The target is a chemotaxis protein from Bacillota, possibly a single domain of it. The site is mostly helical, with a hydrophobic patch bordered by polar side chains and loops. The binder is a 117-residue nanobody, numbered sequentially along its chain. All structures and binding outcomes here come from computational prediction, not measurement.

Target sequence: MTKEDQAFLDRITAYINKKSINSDPNQRATATTSQQIDKLKPIFMKIANEDGCEISDVLVRYMDLSSQAAAEKAAREQADTVDLGSLLKM

Starting nanobody: QVQLAESGGGLVQPGGSLRLSCSASGGFSNFLNMGWYRQAPGKQRELVASIRISSDGGTNYADSVKGRFTISRDNVEKRVYLEMNNLKPEDTAVYYCNALGFIDYYWGQGTQVTVSS

Modelled complex:
């Protein structure tokens, strides 16, 4: 993932955290994907306006990069679990 | 309201096979990734397998299941499968289907897999 890609994700992640979007576990368990998109529309529109592109371009970029970041995080967590098991043997 | 439903769990002898299935309900669902986690009593929940749904279909597996388990998807039915072969007692756990939405994850209720003589 490039530095520009990471900055893009970090900006959207910061927006999510600042607005406390989906901080309630009950809402997270019941929210549809359409409801999640609606909560992200303001930051997507802001980025699209700044970059001179369509909101759909921002959405597609977010989907791909978010999927990649989640897959990379999951791979790191697997490695840490294996390392913990080795450490416990020591 | 998004709901994930697992099926295909059960009791099997060592060396046996099971196929888990996960389906989503609650309208049109656009997941970025789907996967399987498992949790045995007294252990932390761990990733078993994942697949990138919205992009290239790339897969990841825990080292402990590589070569024995296969994750796949059915794009028409929007289901994800976990084929588990050569099962070992160490695979005994509750298996959870998991899906990444646009902000956070959705979780199934889990299905029990027991590998015992």

The starting nanobody sets CDR3 against target Gln36 and its hydrophobic neighbours, while CDR1 and CDR2 meet the helix carrying target Met63 and Ser67. It is the current lead at the outset. Each design changes the current lead, and its changes are kept only if it takes over. Changed residues always belong to the binder.

The first design is Asn33Leu/Asp56Ser. Asn33 in CDR1 hydrogen-bonds to the side chain and backbone of target Ser67, while Asp56 in CDR2 has no stable contact. On the prediction, I'd call this pair a loser for binding. Leu33 rests against target Ala70 and Ala71, Ser56 stays free, and binder Asp104 gains a hydrogen bond to target Asn22. The new packing may not, in this setting, repay the lost Ser67 bonds.

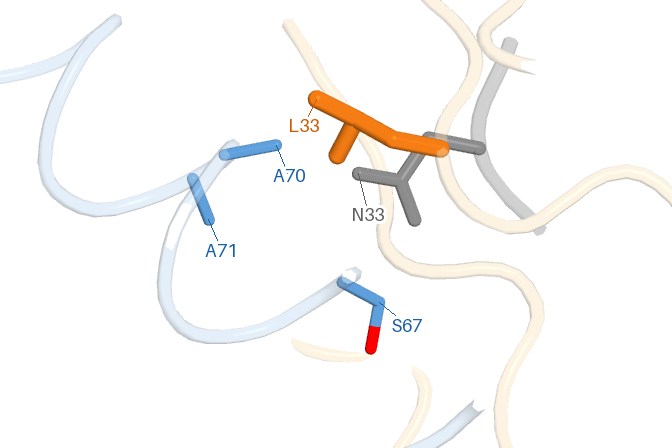
Asn33Leu beside target Ser67, Ala70 and Ala71, with the old side chain gray, the new one orange and target residues blue. Dashes in these pictures mark polar contacts in a single prediction; the text follows the consensus of the predictions, so the two can differ.

Ile103Tyr/Asp104Ser alters CDR3, where Ile103 nestles among target Ile16, Ile21, Gln36 and Leu40, and Asp104 forms a salt bridge with target Arg28. Binding-wise, the variant is predicted to be severely impaired. The model cannot place it reliably. A large polar ring may suit this spot less well than isoleucine, though the salt bridge goes too.

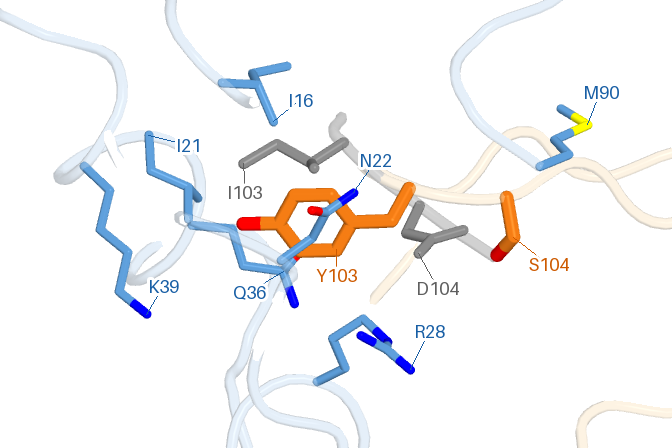
Ile103Tyr/Asp104Ser with target Ile16, Ile21, Arg28 and Gln36.

Gly26Val/Asn33Leu changes a CDR1 glycine with no lasting contact and the asparagine bonded to target Ser67. With these changes, the binder likely ranks far below the current lead. No dependable binding mode emerges. Valine might restrict a backbone that needs glycine's flexibility, compounding the loss at Ser67.

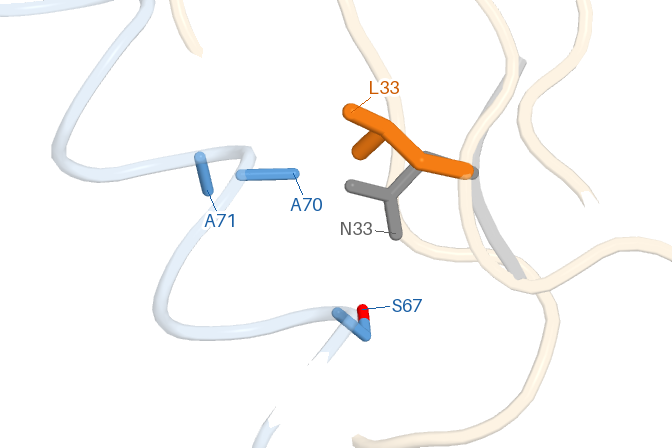
Asn33Leu, laid onto the earlier design's pose, with target Ser67, Ala70 and Ala71.

Asn30Ser/Asp104Ser replaces a CDR1 residue that grazes target Thr33 and the aspartate paired with target Arg28. The substitutions are neutral with respect to predicted affinity, and the lead stands. Ser30 still only grazes Thr33, while Ser104 hydrogen-bonds to target Asn22 and nearby packing rearranges. The salt bridge therefore seems replaceable.

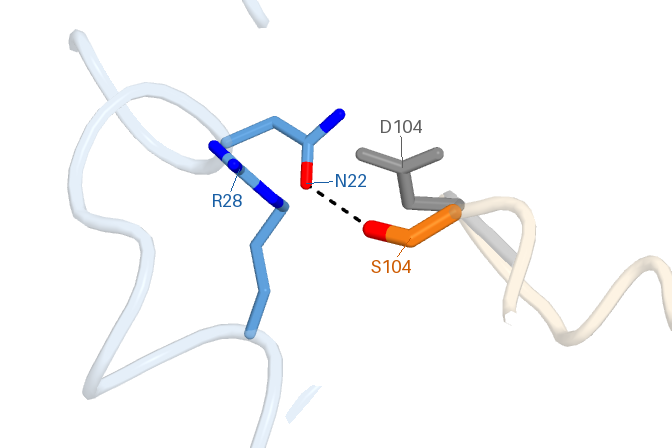
Asp104Ser with target Asn22 and Arg28.

In Leu32Thr/Gly101Asn/Asp104Ser, the outgoing CDR1 leucine lies against target Met63, the CDR3 glycine skims target Thr33 and Gln36, and the aspartate pairs with Arg28. When these changes are introduced, the modelled complex is weaker. The binder shifts, and its Gln1, Val2 and Phe31 lose their contacts. Thr32 still meets Met63, but Asn101 and Ser104 hardly reach the target, so the salt bridge may be going uncompensated.

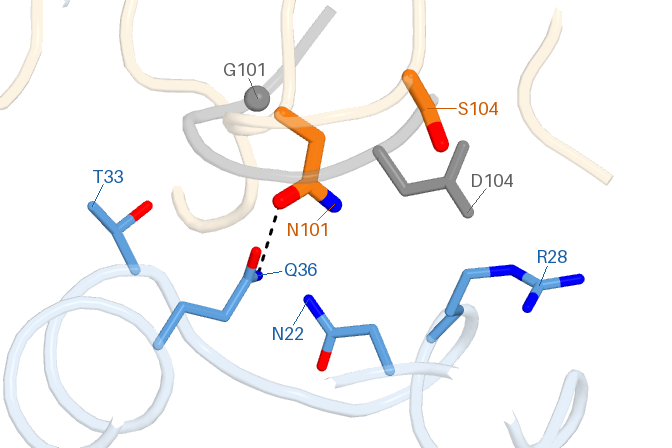
Gly101Asn and Asp104Ser with target Asn22, Arg28, Thr33 and Gln36.

Ile103Tyr/Tyr106Ser changes the isoleucine in the hydrophobic patch and a CDR3 tyrosine that covers target Ala31 and Thr33, hydrogen-bonding to Gln36 and the Ala31 backbone. I'd call it a heavy loser for predicted binding. Its placement is uncertain. Serine probably cannot span the distance tyrosine does, but either change could be responsible.

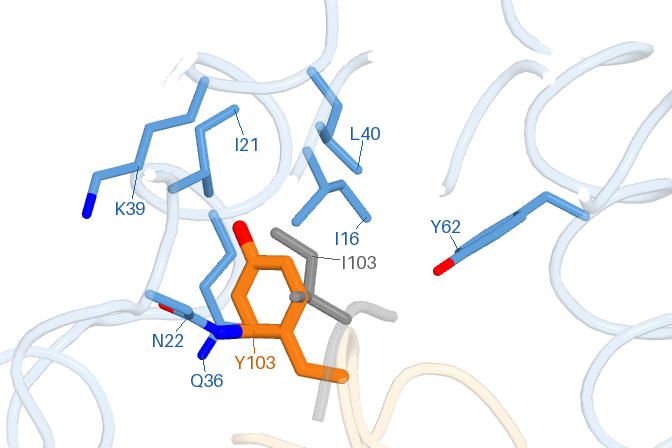
Ile103Tyr with target Ile16, Ile21, Gln36 and Leu40.

Phe102Thr/Ile103Asn swaps the central CDR3 pair. Phe102 contacts target Thr33, Ile37 and Met63, and Ile103 sits beside target Ile16, Ile21 and Leu40. Computed binding is badly impaired, with no convincing complex. Small polar side chains would probably leave this greasy surface poorly covered.

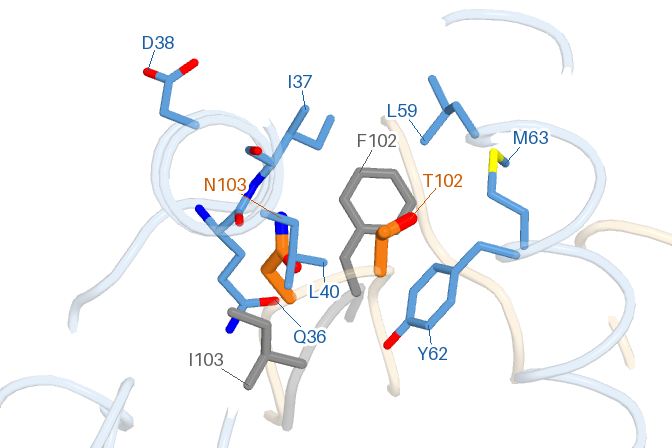
Phe102Thr/Ile103Asn, laid onto the earlier design's pose, with target Ile37, Leu40, Tyr62 and Met63.

Ile103Val/Tyr106Gln shortens the isoleucine next to target Leu40 and removes the ring over target Ala31 and Thr33. The binder is expected to rank far below the current lead. It finds no settled position. Both changes remove hydrophobic surface, which may matter even when the replacement is as similar as valine.

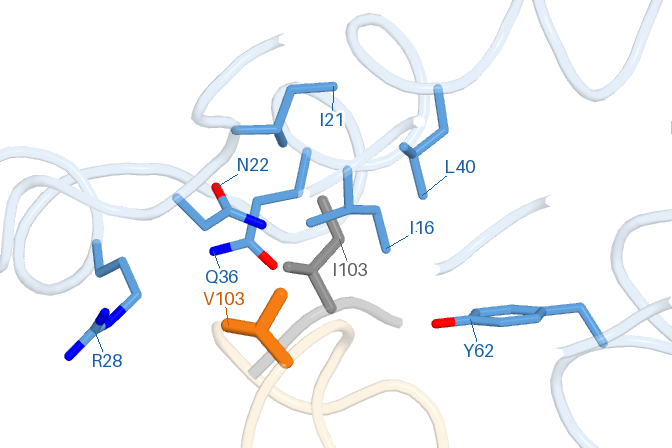
Ile103Val with target Ile16, Ile21, Gln36 and Leu40.

Arg52Ser/Phe102Met involves both sides of the site. Arg52 in CDR2 makes a salt bridge with target Asp64 and a hydrogen bond to Ser67, and Phe102 presses on target Ile37 and Met63. The substitutions sharply reduce predicted affinity, leaving no trustworthy pose. Serine lacks arginine's charge and reach, and flexible methionine may be a poor stand-in for a flat ring.

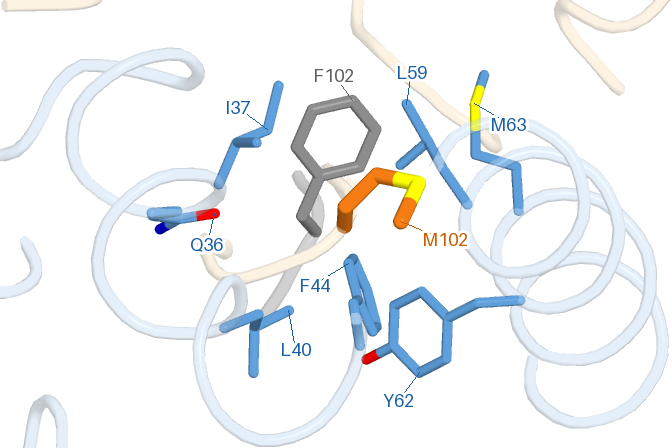
Phe102Met, laid onto the earlier design's pose, with target Ile37, Leu40, Phe44 and Met63.

Tyr105His/Tyr106Phe changes a CDR3 tyrosine that brushes target Ala70 and its neighbour, which bonds to target Ala31 and Gln36. When the pair is introduced, the computed complex is much weaker and cannot be placed with confidence. Phenylalanine keeps the ring without the hydroxyl, so lost hydrogen bonding is a plausible cause, although His105 could also contribute.

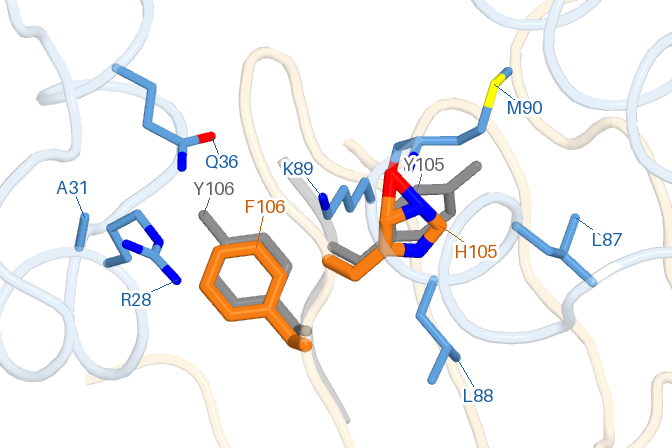
Tyr105His/Tyr106Phe with target Arg28, Ala31 and Gln36.

Gly101Arg/Asp104Ser replaces the glycine skimming target Thr33 and Gln36, along with the partner of target Arg28. I'd call this a predicted winner for binding, and it becomes the current lead. Arg101 hydrogen-bonds to Thr33, and Ser104 to target Asn22 and Gln36. Binder Ile103 now lies against target Asn22, Gln36 and Tyr62. Since Asp104Ser was neutral in an earlier pairing, arginine's long polar reach may make the difference, alone or together with the serine.

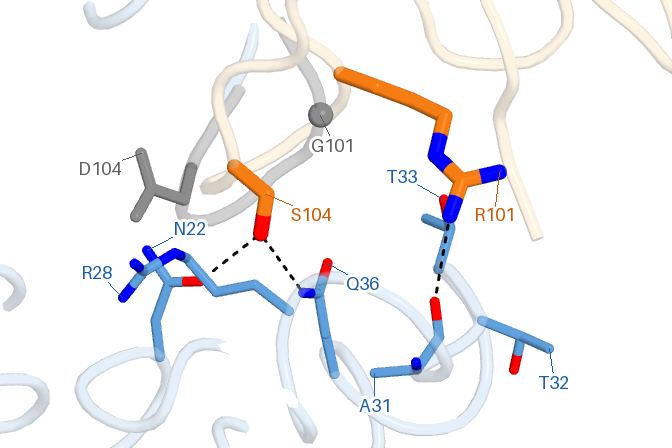
Gly101Arg/Asp104Ser with target Asn22, Arg28, Thr33 and Gln36.

Asn30Ser/Ile103Tyr starts from this lead, in which Asn30 leans on target Thr33 and the Ile103 backbone bonds to target Asn22. Binding-wise, the variant is modelled as greatly impaired. No reliable arrangement appears. Ser30 was tolerated before, so suspicion falls mainly on the tyrosine.

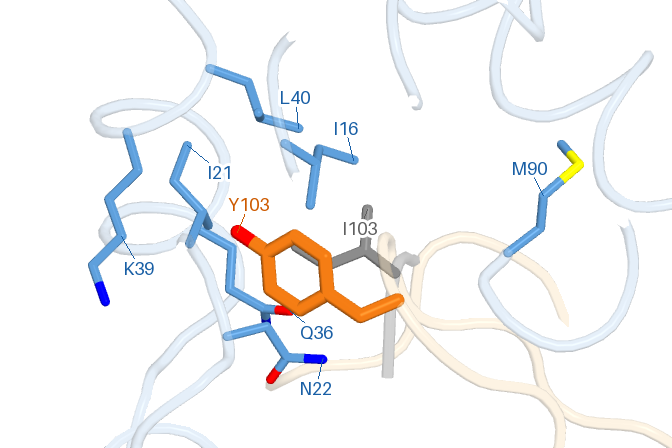
Ile103Tyr with target Ile21, Asn22, Gln36 and Leu40.

Ser54Phe/Ser55Gly/Ile103Tyr changes CDR2 serines that lightly touch target Ser67, with Ser55 also near Asp64, and the isoleucine against target Tyr62. The binder likely ranks far below the current lead, and its pose is unresolved. Tyr103 is again the probable liability, which obscures any effect of the CDR2 changes.

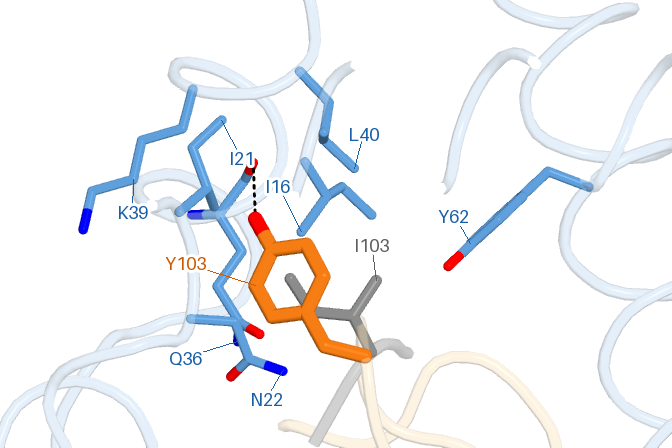
Ile103Tyr with target Asn22, Gln36, Leu40 and Tyr62.

Asn30Ser/Asn33Met/Ser104Asn replaces residues that meet, respectively, target Thr33, Ser67, and the Asn22 and Gln36 pair. The substitutions greatly reduce expected affinity. Ser30 scarcely reaches Thr33, Met33 lies on target Ala70 and Ala71, and Asn104 keeps the Asn22 bond and touches Arg28. Losing hydrogen bonds to both Ser67 and Gln36 may contribute, but the contacts do not fully explain so large a drop.

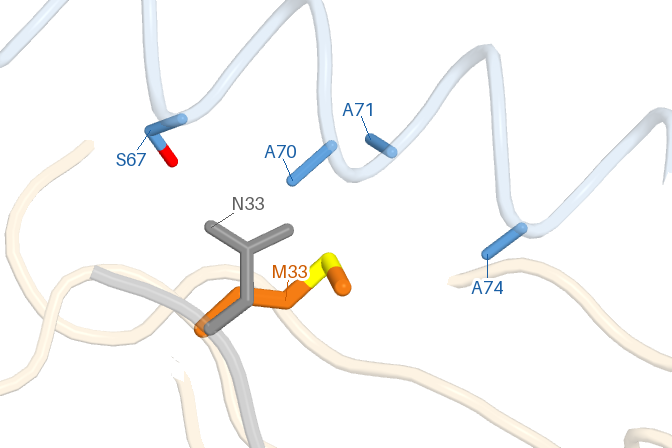
Asn33Met with target Ser67, Ala70, Ala71 and Ala74.

Asn33Ile/Arg52Phe changes two residues that hydrogen-bond to target Ser67, one of them also paired with target Asp64. With both introduced, the predicted complex is far weaker. The model settles on no binding mode, plausibly because neither hydrophobic side chain can satisfy this polar stretch of helix.

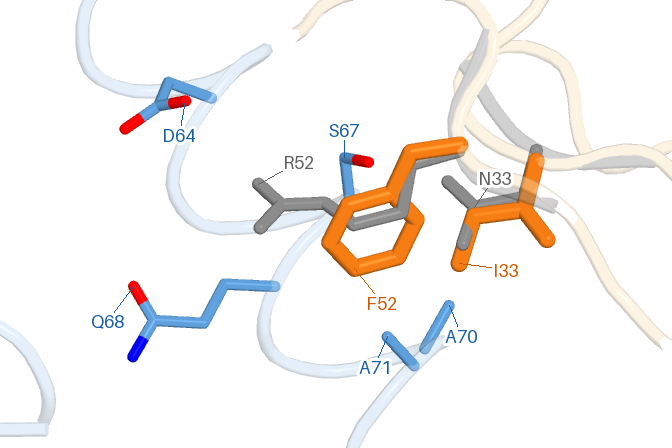
Asn33Ile/Arg52Phe, laid onto the earlier design's pose, with target Asp64, Ser67, Gln68 and Ala71.

Asn33Leu/Ser54Phe/Asp56Ser replaces the asparagine bonded to target Ser67, a serine at the fringe of that residue, and the uninvolved aspartate. Going by the model, I'd call it a winner for binding, and it takes over as the current lead. Leu33 covers target Ala70 and Ala71, Phe54 lies across target Met63 and Asp64, and binder Ser55 gains a bond to Asp64. Ser56 remains free. Leu33 and Ser56 fared worse in the first design, so the added ring may tip the balance, although CDR3 also differs now.

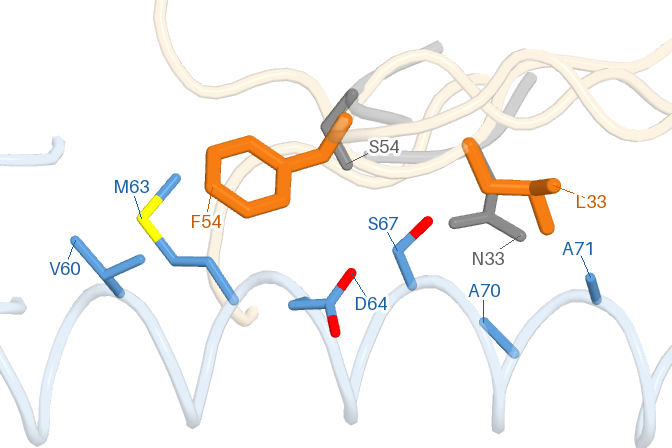
Asn33Leu and Ser54Phe with target Met63, Asp64, Ser67, Ala70 and Ala71.

Phe54Ser/Ile103Tyr/Ser104Tyr removes the ring on target Met63 and changes the CDR3 residues that meet target Asn22 and Gln36. Predicted binding is strongly impaired. Tyr103 does find room among target Ile16, Ile21 and Leu40, and Tyr104 bonds to the backbone of target Ile21 and Asp24. However, Ser54 hardly makes contact, binder Ser55 lets go of target Asp64, and binder Phe102 leaves Leu40. The new rings may gain their contacts at the expense of a better fit elsewhere.

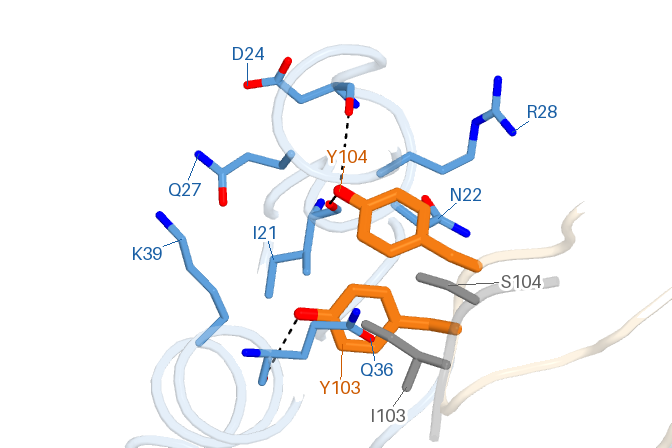
Ile103Tyr and Ser104Tyr with target Ile21, Asn22, Asp24, Arg28 and Gln36.

Asn30Ser/Ser55Gly changes the asparagine now resting on target Thr33 and Met63 and the serine bonded to target Asp64. With this pair, the binder likely ranks above the current lead, and both changes are kept. Ser30 hydrogen-bonds to Thr33. Gly55 gives up the Asp64 bond, but the backbone of binder Phe54 gains one to target Ser67. Glycine may let CDR2 settle closer, though neither change is tested alone.

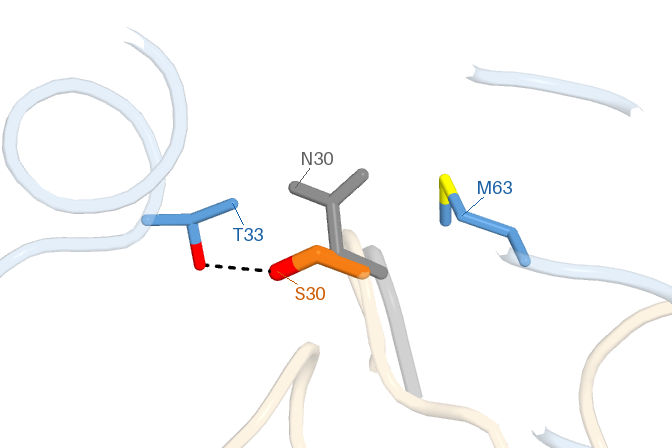
Asn30Ser with target Thr33 and Met63.

This design is the best overall, with a confidently modelled interface and far better predicted binding than the start. It carries Asn30Ser/Asn33Leu/Ser54Phe/Ser55Gly/Asp56Ser/Gly101Arg/Asp104Ser.

Final nanobody: QVQLAESGGGLVQPGGSLRLSCSASGGFSSFLLMGWYRQAPGKQRELVASIRIFGSGGTNYADSVKGRFTISRDNVEKRVYLEMNNLKPEDTAVYYCNALRFISYYWGQGTQVTVSS

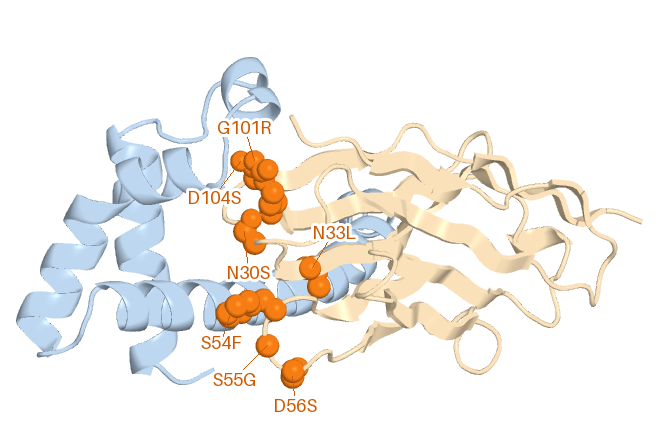
The whole final complex, with the target pale blue, the binder pale orange and side chains that differ from the start as orange spheres.

The predictions favor a hydrophobic CDR3 centre with polar support. Binder Phe102 ends up among target Ile37, Leu40, Phe44, Leu59, Tyr62 and Met63, with Ile103 alongside. Around them, the favored side chains are a small serine at 104 for target Asn22 and Gln36, and a long arginine at 101, which finally bonds to the target Ala31 backbone. Tyr106 reaches the target Arg28 backbone, and Ser30 supplies a hydroxyl for target Thr33.

Along the helix from target Met63 to Ala71, the predictions favor binder Arg52 for its charge and hydrogen bonds, Leu32 against Met63, and an aromatic ring at 54 followed by glycine. Leucine at 33 suits the target's alanines, but comes out ahead only in designs that also carry Phe54.

The changes to avoid are replacements of binder Arg52, Phe102, Ile103 or Tyr106, especially tyrosine at 103. Every design that alters one of these is predicted to bind far worse, though each carries other changes too.